The target is the Peptidase A2 domain-containing protein from Poribacteria bacterium.

Target sequence: MKLQFETKIDGRLFVEKRIIHRSIRLITKTSFHTSGGEWTRPRGAIIDTGSHVSVIPRLIWTETHHSFISDEIEMGIGGKIITGRLGWITLRLHDEETISPPLSVKAHLIDDDSMPLILGFEDVISEVLLVSDFQQSIAYIIFRRGEI

Starting minibinder: GEELYEFFAEVLDFANNNFTVYFGYDFDSKEEFLDFMLNNVLKDYADDEEVLKFIEFLKKYFEEHPFEDHEEVLEILVEAILKFEEEYLQ

Predicted structure:
Amino acid sequence: MKLQFETKIDGRLFVEKRIIHRSIRLITKTSFHTSGGEWTRPRGAIIDTGSHVSVIPRLIWTETHHSFISDEIEMGIGGKIITGRLGWITLRLHDEETISPPLSVKAHLIDDDSMPLILGFEDVISEVLLVSDFQQSIAYIIFRRGEI
Amino acid sequence: GEELYEFFAEVLDFANNNFTVYFGYDFDSKEEFLDFMLNNVLKDYADDEEVLKFIEFLKKYFEEHPFEDHEEVLEILVEAILKFEEEYLQ
């Protein structure tokens, strides 16, 4: 399953020092199982190897079929204190031609949309072989438990 | 002042993180995406007079500058900030 490279511009460096600093992110298309039993349209999600647990913005998880594990808690995400709950959701990863099996994912279901849609290690990255070749601008994932 | 420059940084960071997530999926127009950004994520700045002027400028700027993808949105935002600063300083 192919991943996409996407450019980020550091907003603070641009605003404060007029430096255009570009960094690269890995993006996958992700759909969510809804409360109505259907799947959302695939949308971009950031693959973040620096995150233990995925982060799901409020706009997304409120339409997604979910169950809460915790009460309201404060979470340290990206150096910010964010409120939300730990919970279960079901998602699928997509590229232009393929769709992953459904994944049951334990995630931070946050109370607002201040954080991006982030896919972390638990239940997502831990289930795949992740390969990236920045010189060739090629990245992909392989599900380990496919055809064995 | 300082709040305007904080708003510039936050607008760029929002676009970096959220355009690919929401545009074309939850929002079908540039105006809807901009309204989502300003009303739901950046609302703490909306009482500042300079920020309100920039928001009005940015809405018009998006109407005049078509974009199709994430990199184009970032380029347009950078250009809009630079042009607003030039006009604001005069």
């Amino acid at each position: 399953m192919k991943l996409q490279f996407e450019t980020k511009i550091d907003g603070r460096l641009f605003v404060e020092k007029r430096i255009i600093h570009r960094s690269i992110r890995l993006i996958t298309k992700t759909s969510f199982h809804t409360s109505g039993g259907e799947w959302t349209r695939p949308r971009g999600a950031i693959i973040d190897t620096g995150s233990h647990v995925s982060v799901i913005p409020r706009l997304i998880w409120t339409e997604t079929h979910h169950s809460f594990i915790s009460d309201e808690i404060e979470m340290g995400i990206g150096g910010k204190i964010i409120t939300g709950r730990l919970g279960w959701i079901t998602l699928r990863l997509h590229d232009e031609e393929t769709i992953s099996p459904p994944l049951s994912v334990k995630a931070h279901l946050i109370d607002d949309d201040s954080m991006p849609l982030i896919l972390g290690f638990e239940d997502v990255i831990s289930e795949v072989l992740l390969v990236s070749d920045f010189q060739q601008s090629i990245a992909y994932i392989i599900f380990r438990r496919g055809e064995i | 002042g300082e709040e305007l420059y904080e708003f510039f940084a936050e607008v760029l960071d929002f676009a970096n993180n959220n355009f690919t997530v929401y545009f074309g999926y939850d929002f079908d127009s540039k105006e809807e995406f901009l309204d989502f950004m300003l009303n739901n994520v950046l609302k703490d700045y909306a009482d500042d007079e300079e920020v309100l002027k920039f928001i009005e400028f940015l809405k018009k700027y998006f109407e005049e500058h078509p974009f199709e993808d994430h990199e184009e949105v970032l380029e347009i935002l950078v250009e809009a900030i630079l042009k607003f600063e030039e006009e604001y300083l005069q």

Every structure and outcome here is a model's prediction, and none has been checked by experiment.

## Mutant 1: N16A, L74I

The starting design is our first template. Binder N16 lies against target K8 and hydrogen-bonds to the backbone of I9, while its own backbone bonds to target R25. Binder L74 touches target I9.

With N16A and L74I, the score is essentially unchanged, so we keep the template. A16 retains only the K8 contact, and I74 still meets I9. Binder D13 gains bonds to target K8 and G11, which may offset those lost.

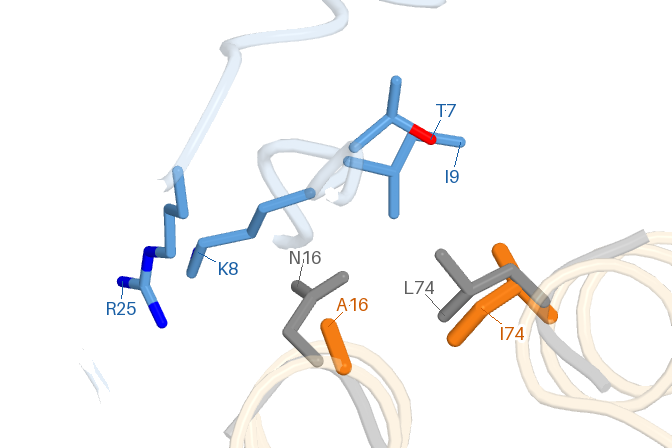
N16A and L74I are shown with target T7, K8, I9 and R25, with old side chains gray, new ones orange and target residues blue. Throughout, dashed lines are the polar contacts of just the one model drawn; the discussion ignores those that don't recur across predictions.

## Mutant 2: N16M, Y22M

N16M replaces that same asparagine, and Y22M removes a binder ring resting on target L59 and I60.

This mutant is inferior by the score. The model cannot place it reliably, so we have no new contacts to inspect. Flexible methionines may be poor substitutes for an amide and a rigid ring, but either mutation could be responsible.

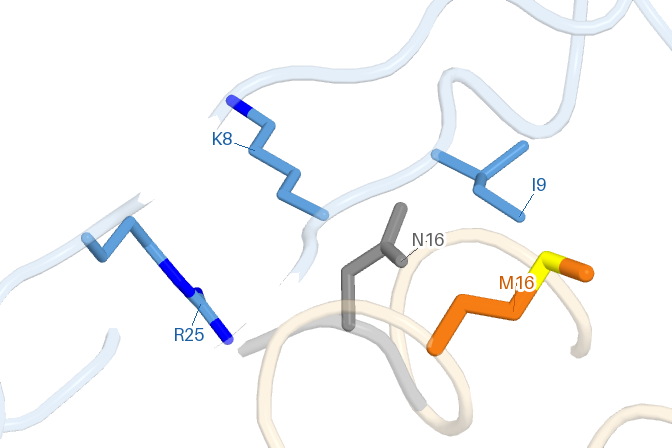
N16M is shown beside target K8, I9 and R25.

## Mutant 3: V21A, V78M

Now one valine shrinks and another grows. Binder V21, in helix 1, touches target L117 and bonds through its backbone to R43. Binder V78, in helix 4, touches target F14.

The pair is superior by the score, and V21A and V78M enter the template. A21 gives up L117 but keeps the backbone bond, and M78 stays on F14. Binder N16, T20 and F27 gain packing against target I9, G44 and L59, respectively. Perhaps alanine lets the helix settle closer, or methionine fits the aromatic ring better.

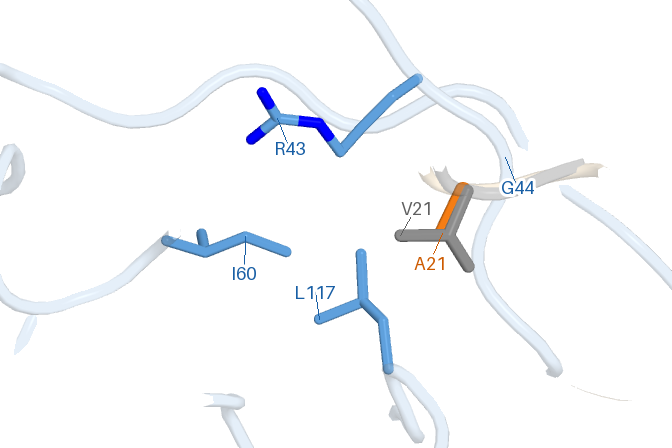
V21A is shown with target R43, G44, I60 and L117.

## Mutant 4: L12V, N18M, F36L, L82W

In the template, L12 covers target G11 and F14, and N18 grazes target D113, M115 and P116. Binder F36 meets target L59 and D113, while binder L82 meets target F14 and R18.

Changing all four gives a far inferior score and no dependable docked structure. Valine may underfill the space over G11, or tryptophan may crowd F14, but we cannot separate the effects.

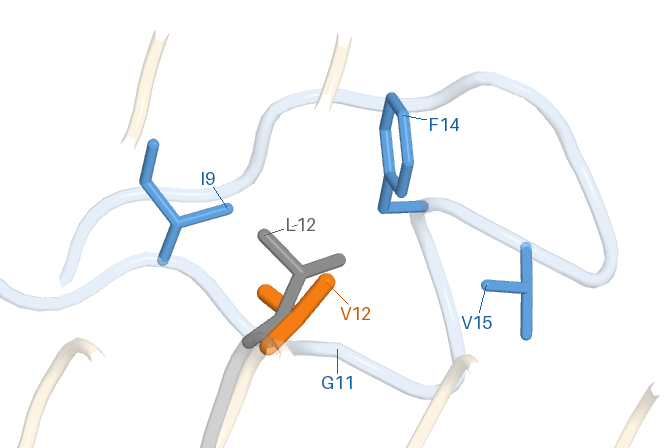
L12V appears among target I9, G11, F14 and V15.

## Mutant 5: N17L, Y25W

Binder N17 hydrogen-bonds to target R25 and touches P116. Binder Y25, in the loop after helix 1, hydrogen-bonds to target K29 and lies along P42 and R43.

By the score, N17L with Y25W is far inferior, and its position on the target is uncertain. Leucine's side chain cannot accept a hydrogen bond from arginine, and tryptophan is bulkier than tyrosine. Either could plausibly upset the fit.

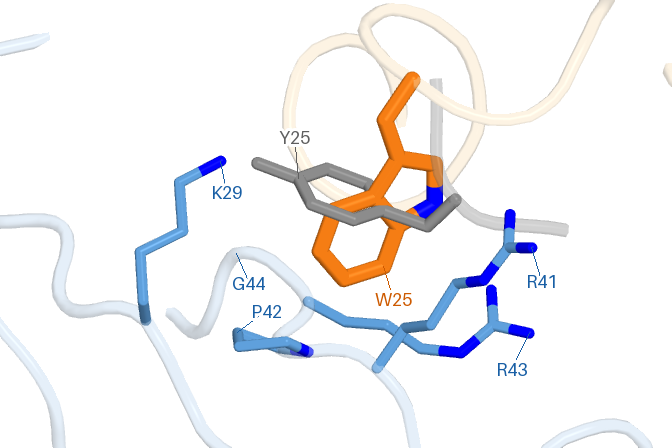
Y25W is shown with target K29 and R41 through G44.

## Mutant 6: A9V, Y25F, H70F, L82R

Y25F removes the hydroxyl that reaches target K29. Alongside it, A9V alters a contact with target R12, H70F one with target E6 and the T7 backbone, and L82R one with target F14 and R18.

The result is inferior by the score. V9 touches target R12 and V15, but F25 has no stable partner, and F70 and R82 only brush the target. Binder A21 also loses its backbone bond to R43. Loosening at several sites probably outweighs the added packing.

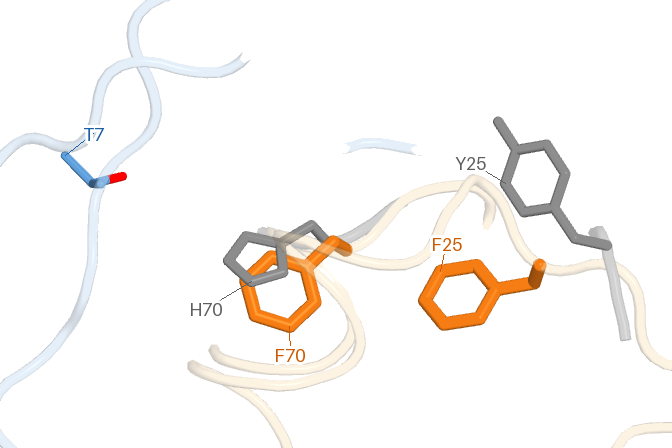
Y25F and H70F are shown with target T7, the old binder superimposed on the new pose.

## Mutant 7: E6Q, T20D, H70N, L82I

Binder E6 forms a salt bridge with target R12. Binder T20 hydrogen-bonds to the target's own E6 and pairs backbones with G44. Binder H70 touches target E6 and T7, and L82 spans target F14 and R18.

This combination proves far inferior by the score. Q6 lets go of R12, N70 hardly reaches the target, and I82 keeps only F14. D20 gains a salt bridge to target K8 but puts a negative charge beside target E6, a repulsion that likely contributes.

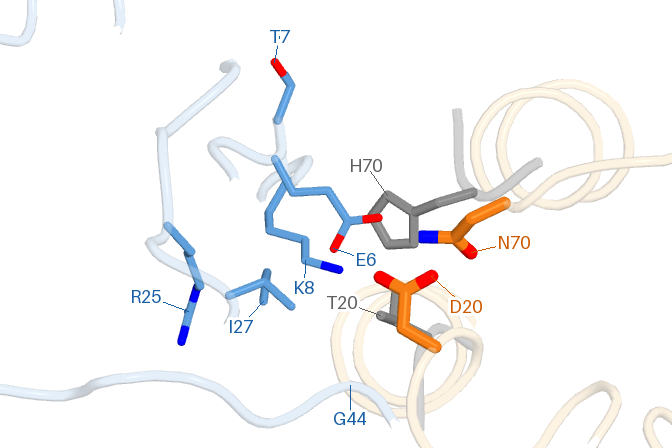
T20D and H70N are shown with target E6, T7, K8, R25, I27 and G44.

## Mutant 8: L12Y, L82I

Both of these binder leucines touch target F14, with L12 also covering G11 and L82 also reaching R18.

The score rates the mutant inferior. Y12 now lies on target I9 and G11, away from F14, and I82 again lacks the R18 contact. Leucine's shape may suit this patch better than a large ring or a side chain branched close to the backbone.

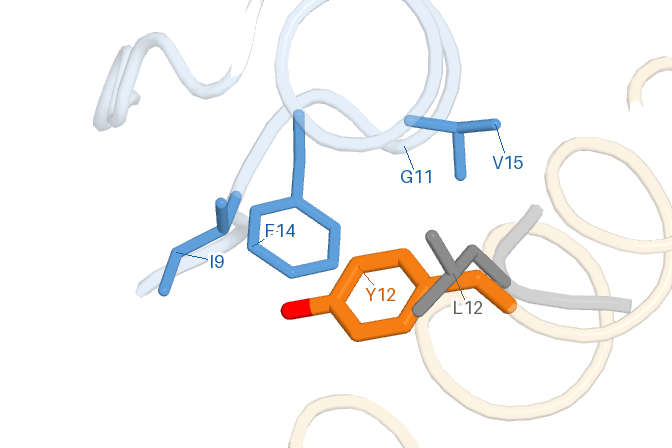
L12Y is shown against target I9, G11, F14 and V15.

## Mutant 9: N17E, Y25F

N17E puts an acid where the binder meets target R25 and P116, and Y25F deletes the hydroxyl bonded to target K29.

Together they are inferior by the score. Yet E17 makes salt bridges with target K8 and R25 and keeps P116, while F25 still lies along target P42 and R43. The K29 bond goes, as does binder A21's backbone bond to R43. Both mutants carrying Y25F show these losses, which casts suspicion on it without isolating it.

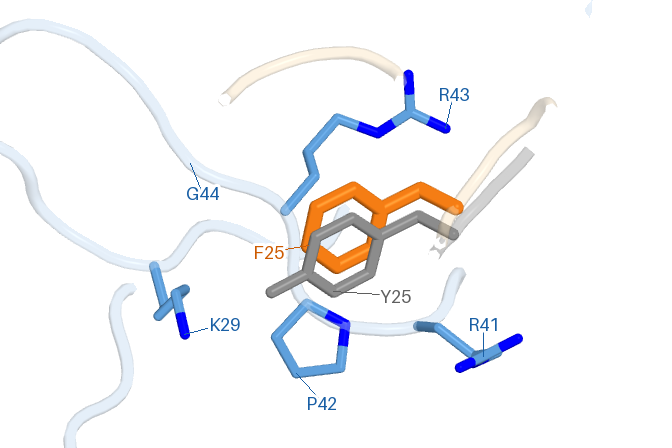
Y25F appears beside target K29 and R41 through G44.

## Mutant 10: N17L, Y22K

Here N17L makes the binder's partner for target R25 nonpolar, and Y22K brings a charge to the position resting on target L59 and I60.

We get a far inferior score, and the model finds no convincing placement. The chemistry looks mismatched at both sites: a hydrocarbon replaces an arginine's polar partner, and a lysine replaces the ring covering a hydrophobic patch.

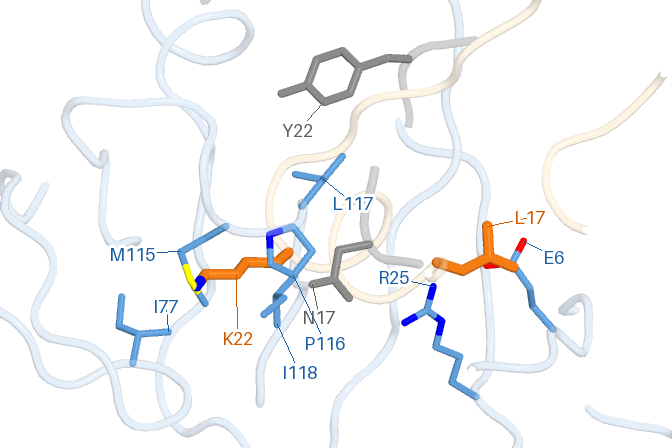
Y22K and N17L are overlaid on the earlier design's pose, with target residues including E6, R25, P116 and L117.

## Mutant 11: Y5F, E6H, K43R, M78A

Binder Y5 touches target V15, and M78 touches target F14. Binder E6 and K43 form salt bridges with target R12 and D112, respectively.

By the score, this set is far inferior. F5, R43 and A78 keep their partners, while H6 only skims R12. Elsewhere, binder I81 leaves F14 and binder N16 loses its backbone bond to target R25. Thinner coverage of F14 is one plausible cause, since alanine offers much less surface than methionine.

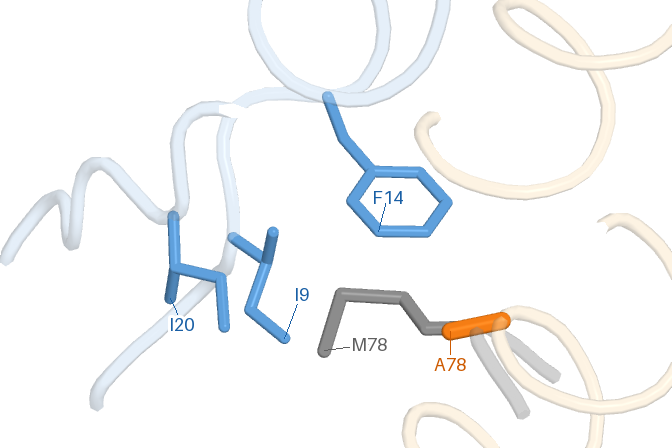
M78A is shown with target I9, F14 and I20.

## Mutant 12: Y25M, M78R

Y25M replaces the binder ring beside target K29, P42 and R43, and M78R changes the methionine on target F14.

The mutant comes out inferior by the score. M25 lies along target R41 through R43 and bonds through its backbone to R41, but loses K29. R78 still touches F14, though holding a charge on a nonpolar surface may be costly. Binder T20 also loses its hydrogen bond to target E6.

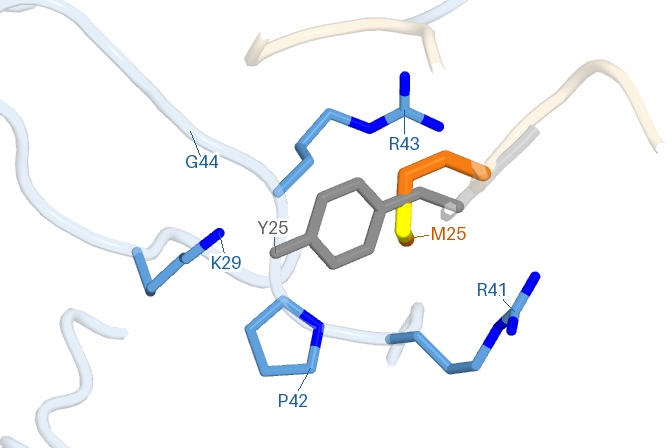
Y25M is shown alongside target K29 and R41 through G44.

## Mutant 13: F8Y, F27L, L82F, E85K

Binder F8 rests on target V15, F27 on target L59, and L82 on target F14 and R18. Binder E85 forms a salt bridge with that same R18.

These mutations leave the design far inferior by the score. Y8 keeps V15, but L27 and K85 have no lasting contacts, and neither F82 nor binder I81 packs against F14. Uncovering that ring and reversing the charge next to R18 probably both hurt.

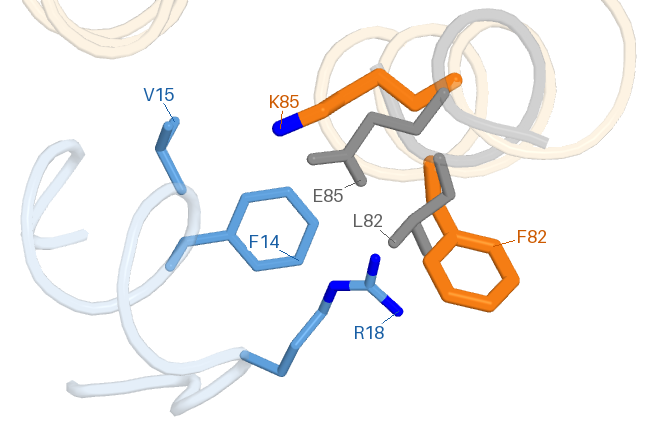
L82F and E85K are shown with target F14, V15 and R18.

## Mutant 14: N16Q, T20S

N16Q lengthens the binder residue that contacts target K8, I9 and R25. T20S takes a methyl group from the one bonded to target E6 and G44.

The score rates this mutant superior, and both mutations join the template. Q16 and S20 preserve the hydrogen bonds while shedding packing on I9 and G44. Binder D13 gains bonds to target K8 and G11, and N40 reaches target D113, though binder H70 loses its contacts. The polar groups may simply fit better. D13 makes the same gains in mutant 1, so those alone are an incomplete explanation.

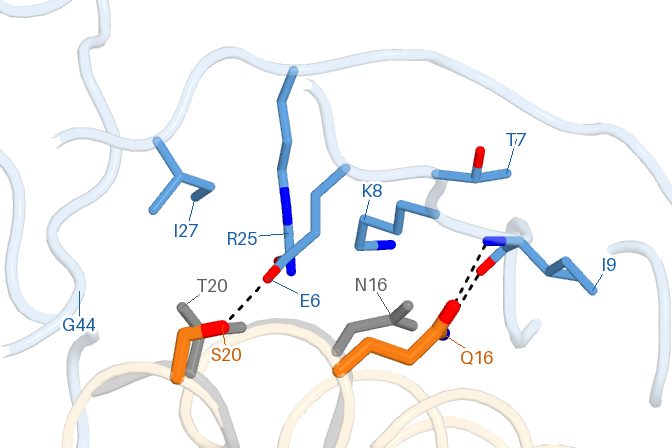
N16Q and T20S appear with target E6 through I9, R25, I27 and G44.

## Mutant 15: Y5F, L12R

Y5F removes a hydroxyl from the binder ring on target V15, and L12R replaces the leucine over target G11 and F14.

Against the new template, the pair is far inferior by the score, and no trustworthy complex emerges. Arginine is the likelier culprit, bringing a long, charged side chain to a nonpolar spot. Still, Y5F is also present in mutant 11, so we cannot clear it.

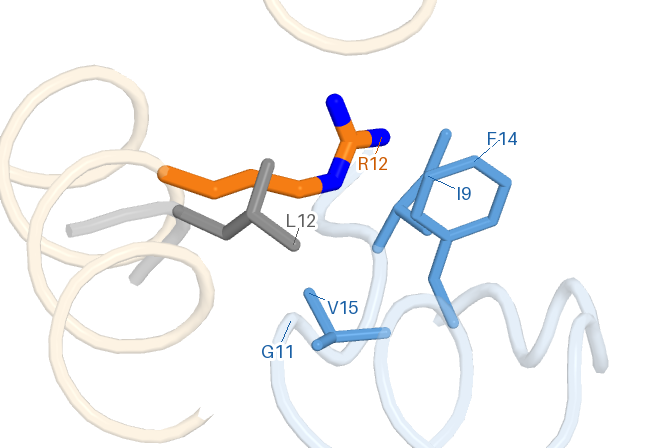
L12R is shown among target I9, G11, F14 and V15.

## Mutant 16: E6K, F8M, N17D, I81T

Binder E6 pairs with target R12, F8 touches target V15, and N17 contacts target R25 and P116. Binder I81 has no consistent partner in this template.

This mutant is superior by the score, and we carry all four mutations forward. D17 forms salt bridges with target K8 and R25 while keeping P116, and T81 hydrogen-bonds to target R18. M8 stays on V15. K6 loses R12, and binder L12 slips off target F14, but the new polar contacts may more than compensate. Aspartate seems well suited, adding charge at asparagine's length.

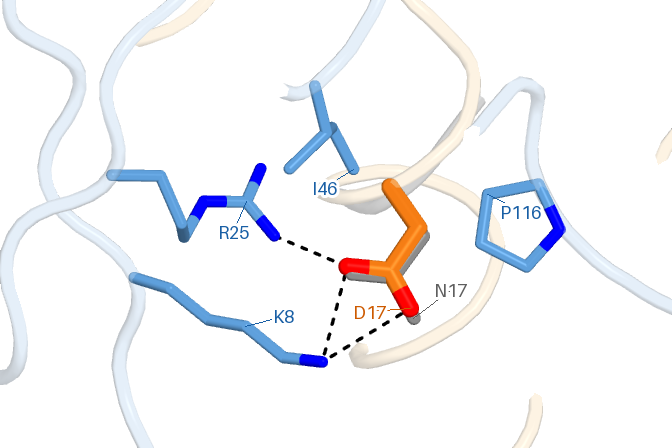
N17D is shown with target K8, R25, I46 and P116.

## Mutant 17: Y22E, L82K

Two packing residues of the binder become charged: Y22, on target L59 and I60, and L82, on target F14 and R18.

By the score, the change is inferior. K82 keeps both partners, but E22 leaves the hydrophobic patch for target K29, close to the like charge of target E6. Binder S20 and G24 lose their backbone bonds to the target, suggesting that the tyrosine helps hold this stretch in place.

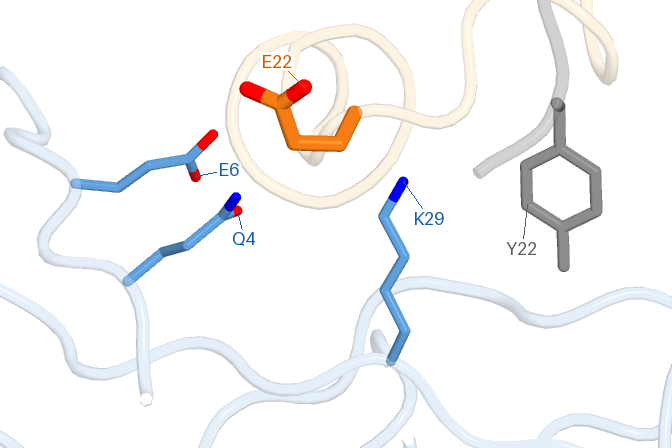
Y22E is shown with target Q4, E6 and K29, the old binder superimposed on the new pose.

## Mutant 18: Q16S, D26E

Binder Q16 contacts target K8, I9 and R25. Binder D26 forms a salt bridge with target R43, touches L59 and sits near the like charge of E63.

Shortening one and lengthening the other yields an inferior score. E26 keeps R43 and L59 and escapes E63, but S16 loses the backbone bond to R25, and binder T81 loses target R18. Those losses may matter, although mutant 1 tolerates losing the R25 bond, so the contacts explain this only partly.

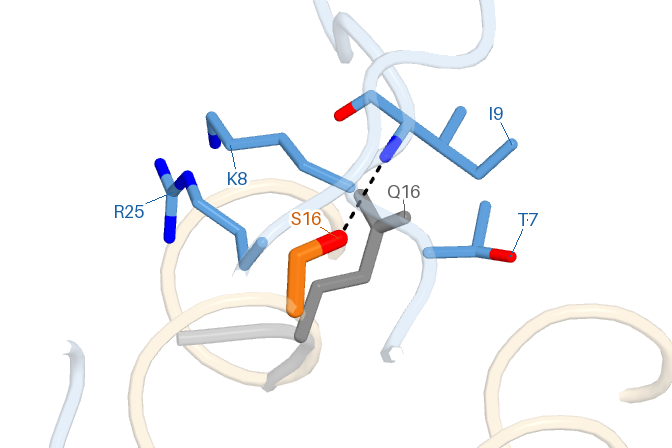
Q16S appears beside target T7, K8, I9 and R25.

## Mutant 19: D13Y, T81L

Binder D13 lies against target K8 and hydrogen-bonds to the G11 backbone, while binder T81 bonds to target R18.

With D13Y and T81L, the design is far inferior by the score. Y13 actually adds contacts, including hydrogen bonds to target D10 and the R12 backbone. However, L81 loses the R18 bond, and binder A9 comes off target G11 and R12. The tyrosine may wedge that part of helix 1 away, though the contacts do not readily explain so large a drop.

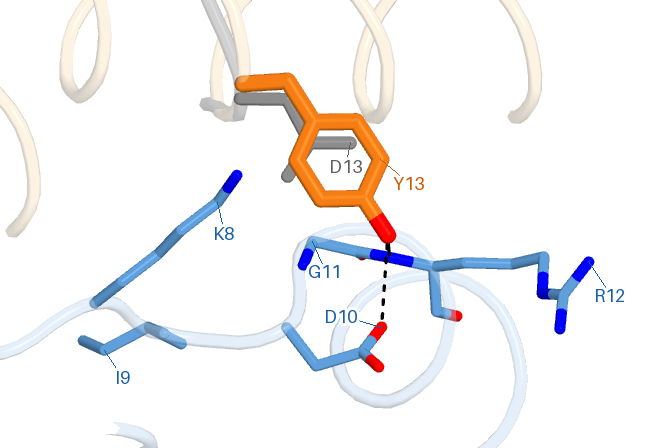
D13Y is shown with target K8 through R12.

## The resulting design

The best design overall is mutant 16, far superior to the start by the score and with a confidently predicted interface. It carries E6K, F8M, N16Q, N17D, T20S, V21A, V78M and I81T.

Final sequence: GEELYKFMAEVLDFAQDNFSAYFGYDFDSKEEFLDFMLNNVLKDYADDEEVLKFIEFLKKYFEEHPFEDHEEVLEILMEATLKFEEEYLQ

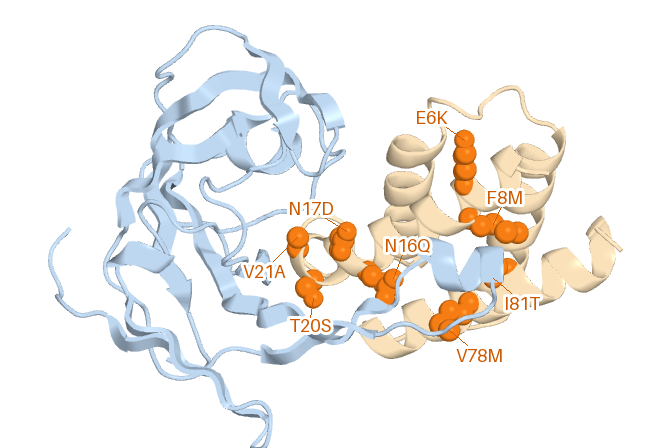
The whole final complex is shown with the target pale blue, the binder pale orange and the side chains that differ from the start as orange spheres.

So what does this target want? Because the mutations always come in groups, preferences at single positions remain inferences. At the center, the predictions favor a polar stretch of helix 1: D13 near target K8 and G11, Q16 bonding to the target's I9 backbone, and a short acid, D17, between target K8 and R25. Small residues follow, with S20 offering a hydroxyl to target E6, and the backbones of S20 and A21 bonding to target G44 and R43.

On one flank, the predictions favor tyrosines, with binder Y22 over target L59 and I60 and Y25 along target R41 and R43. On the other, they favor hydrophobic surfaces at binder positions 5, 8, 12, 74, 78 and 82, covering target I9, G11, F14 and V15. At the rim, the hydroxyl of binder T81 and the acid of E85 meet target R18.

The predictions disfavor designs that put charges at binder positions 12, 22, 78 or 82, leucine at 17, an acid at 20, a bulky ring at 13 or lysine at 85. They also favor keeping L12, Y22, Y25 and L82, since every mutant that replaces one of these binder residues is inferior by the score.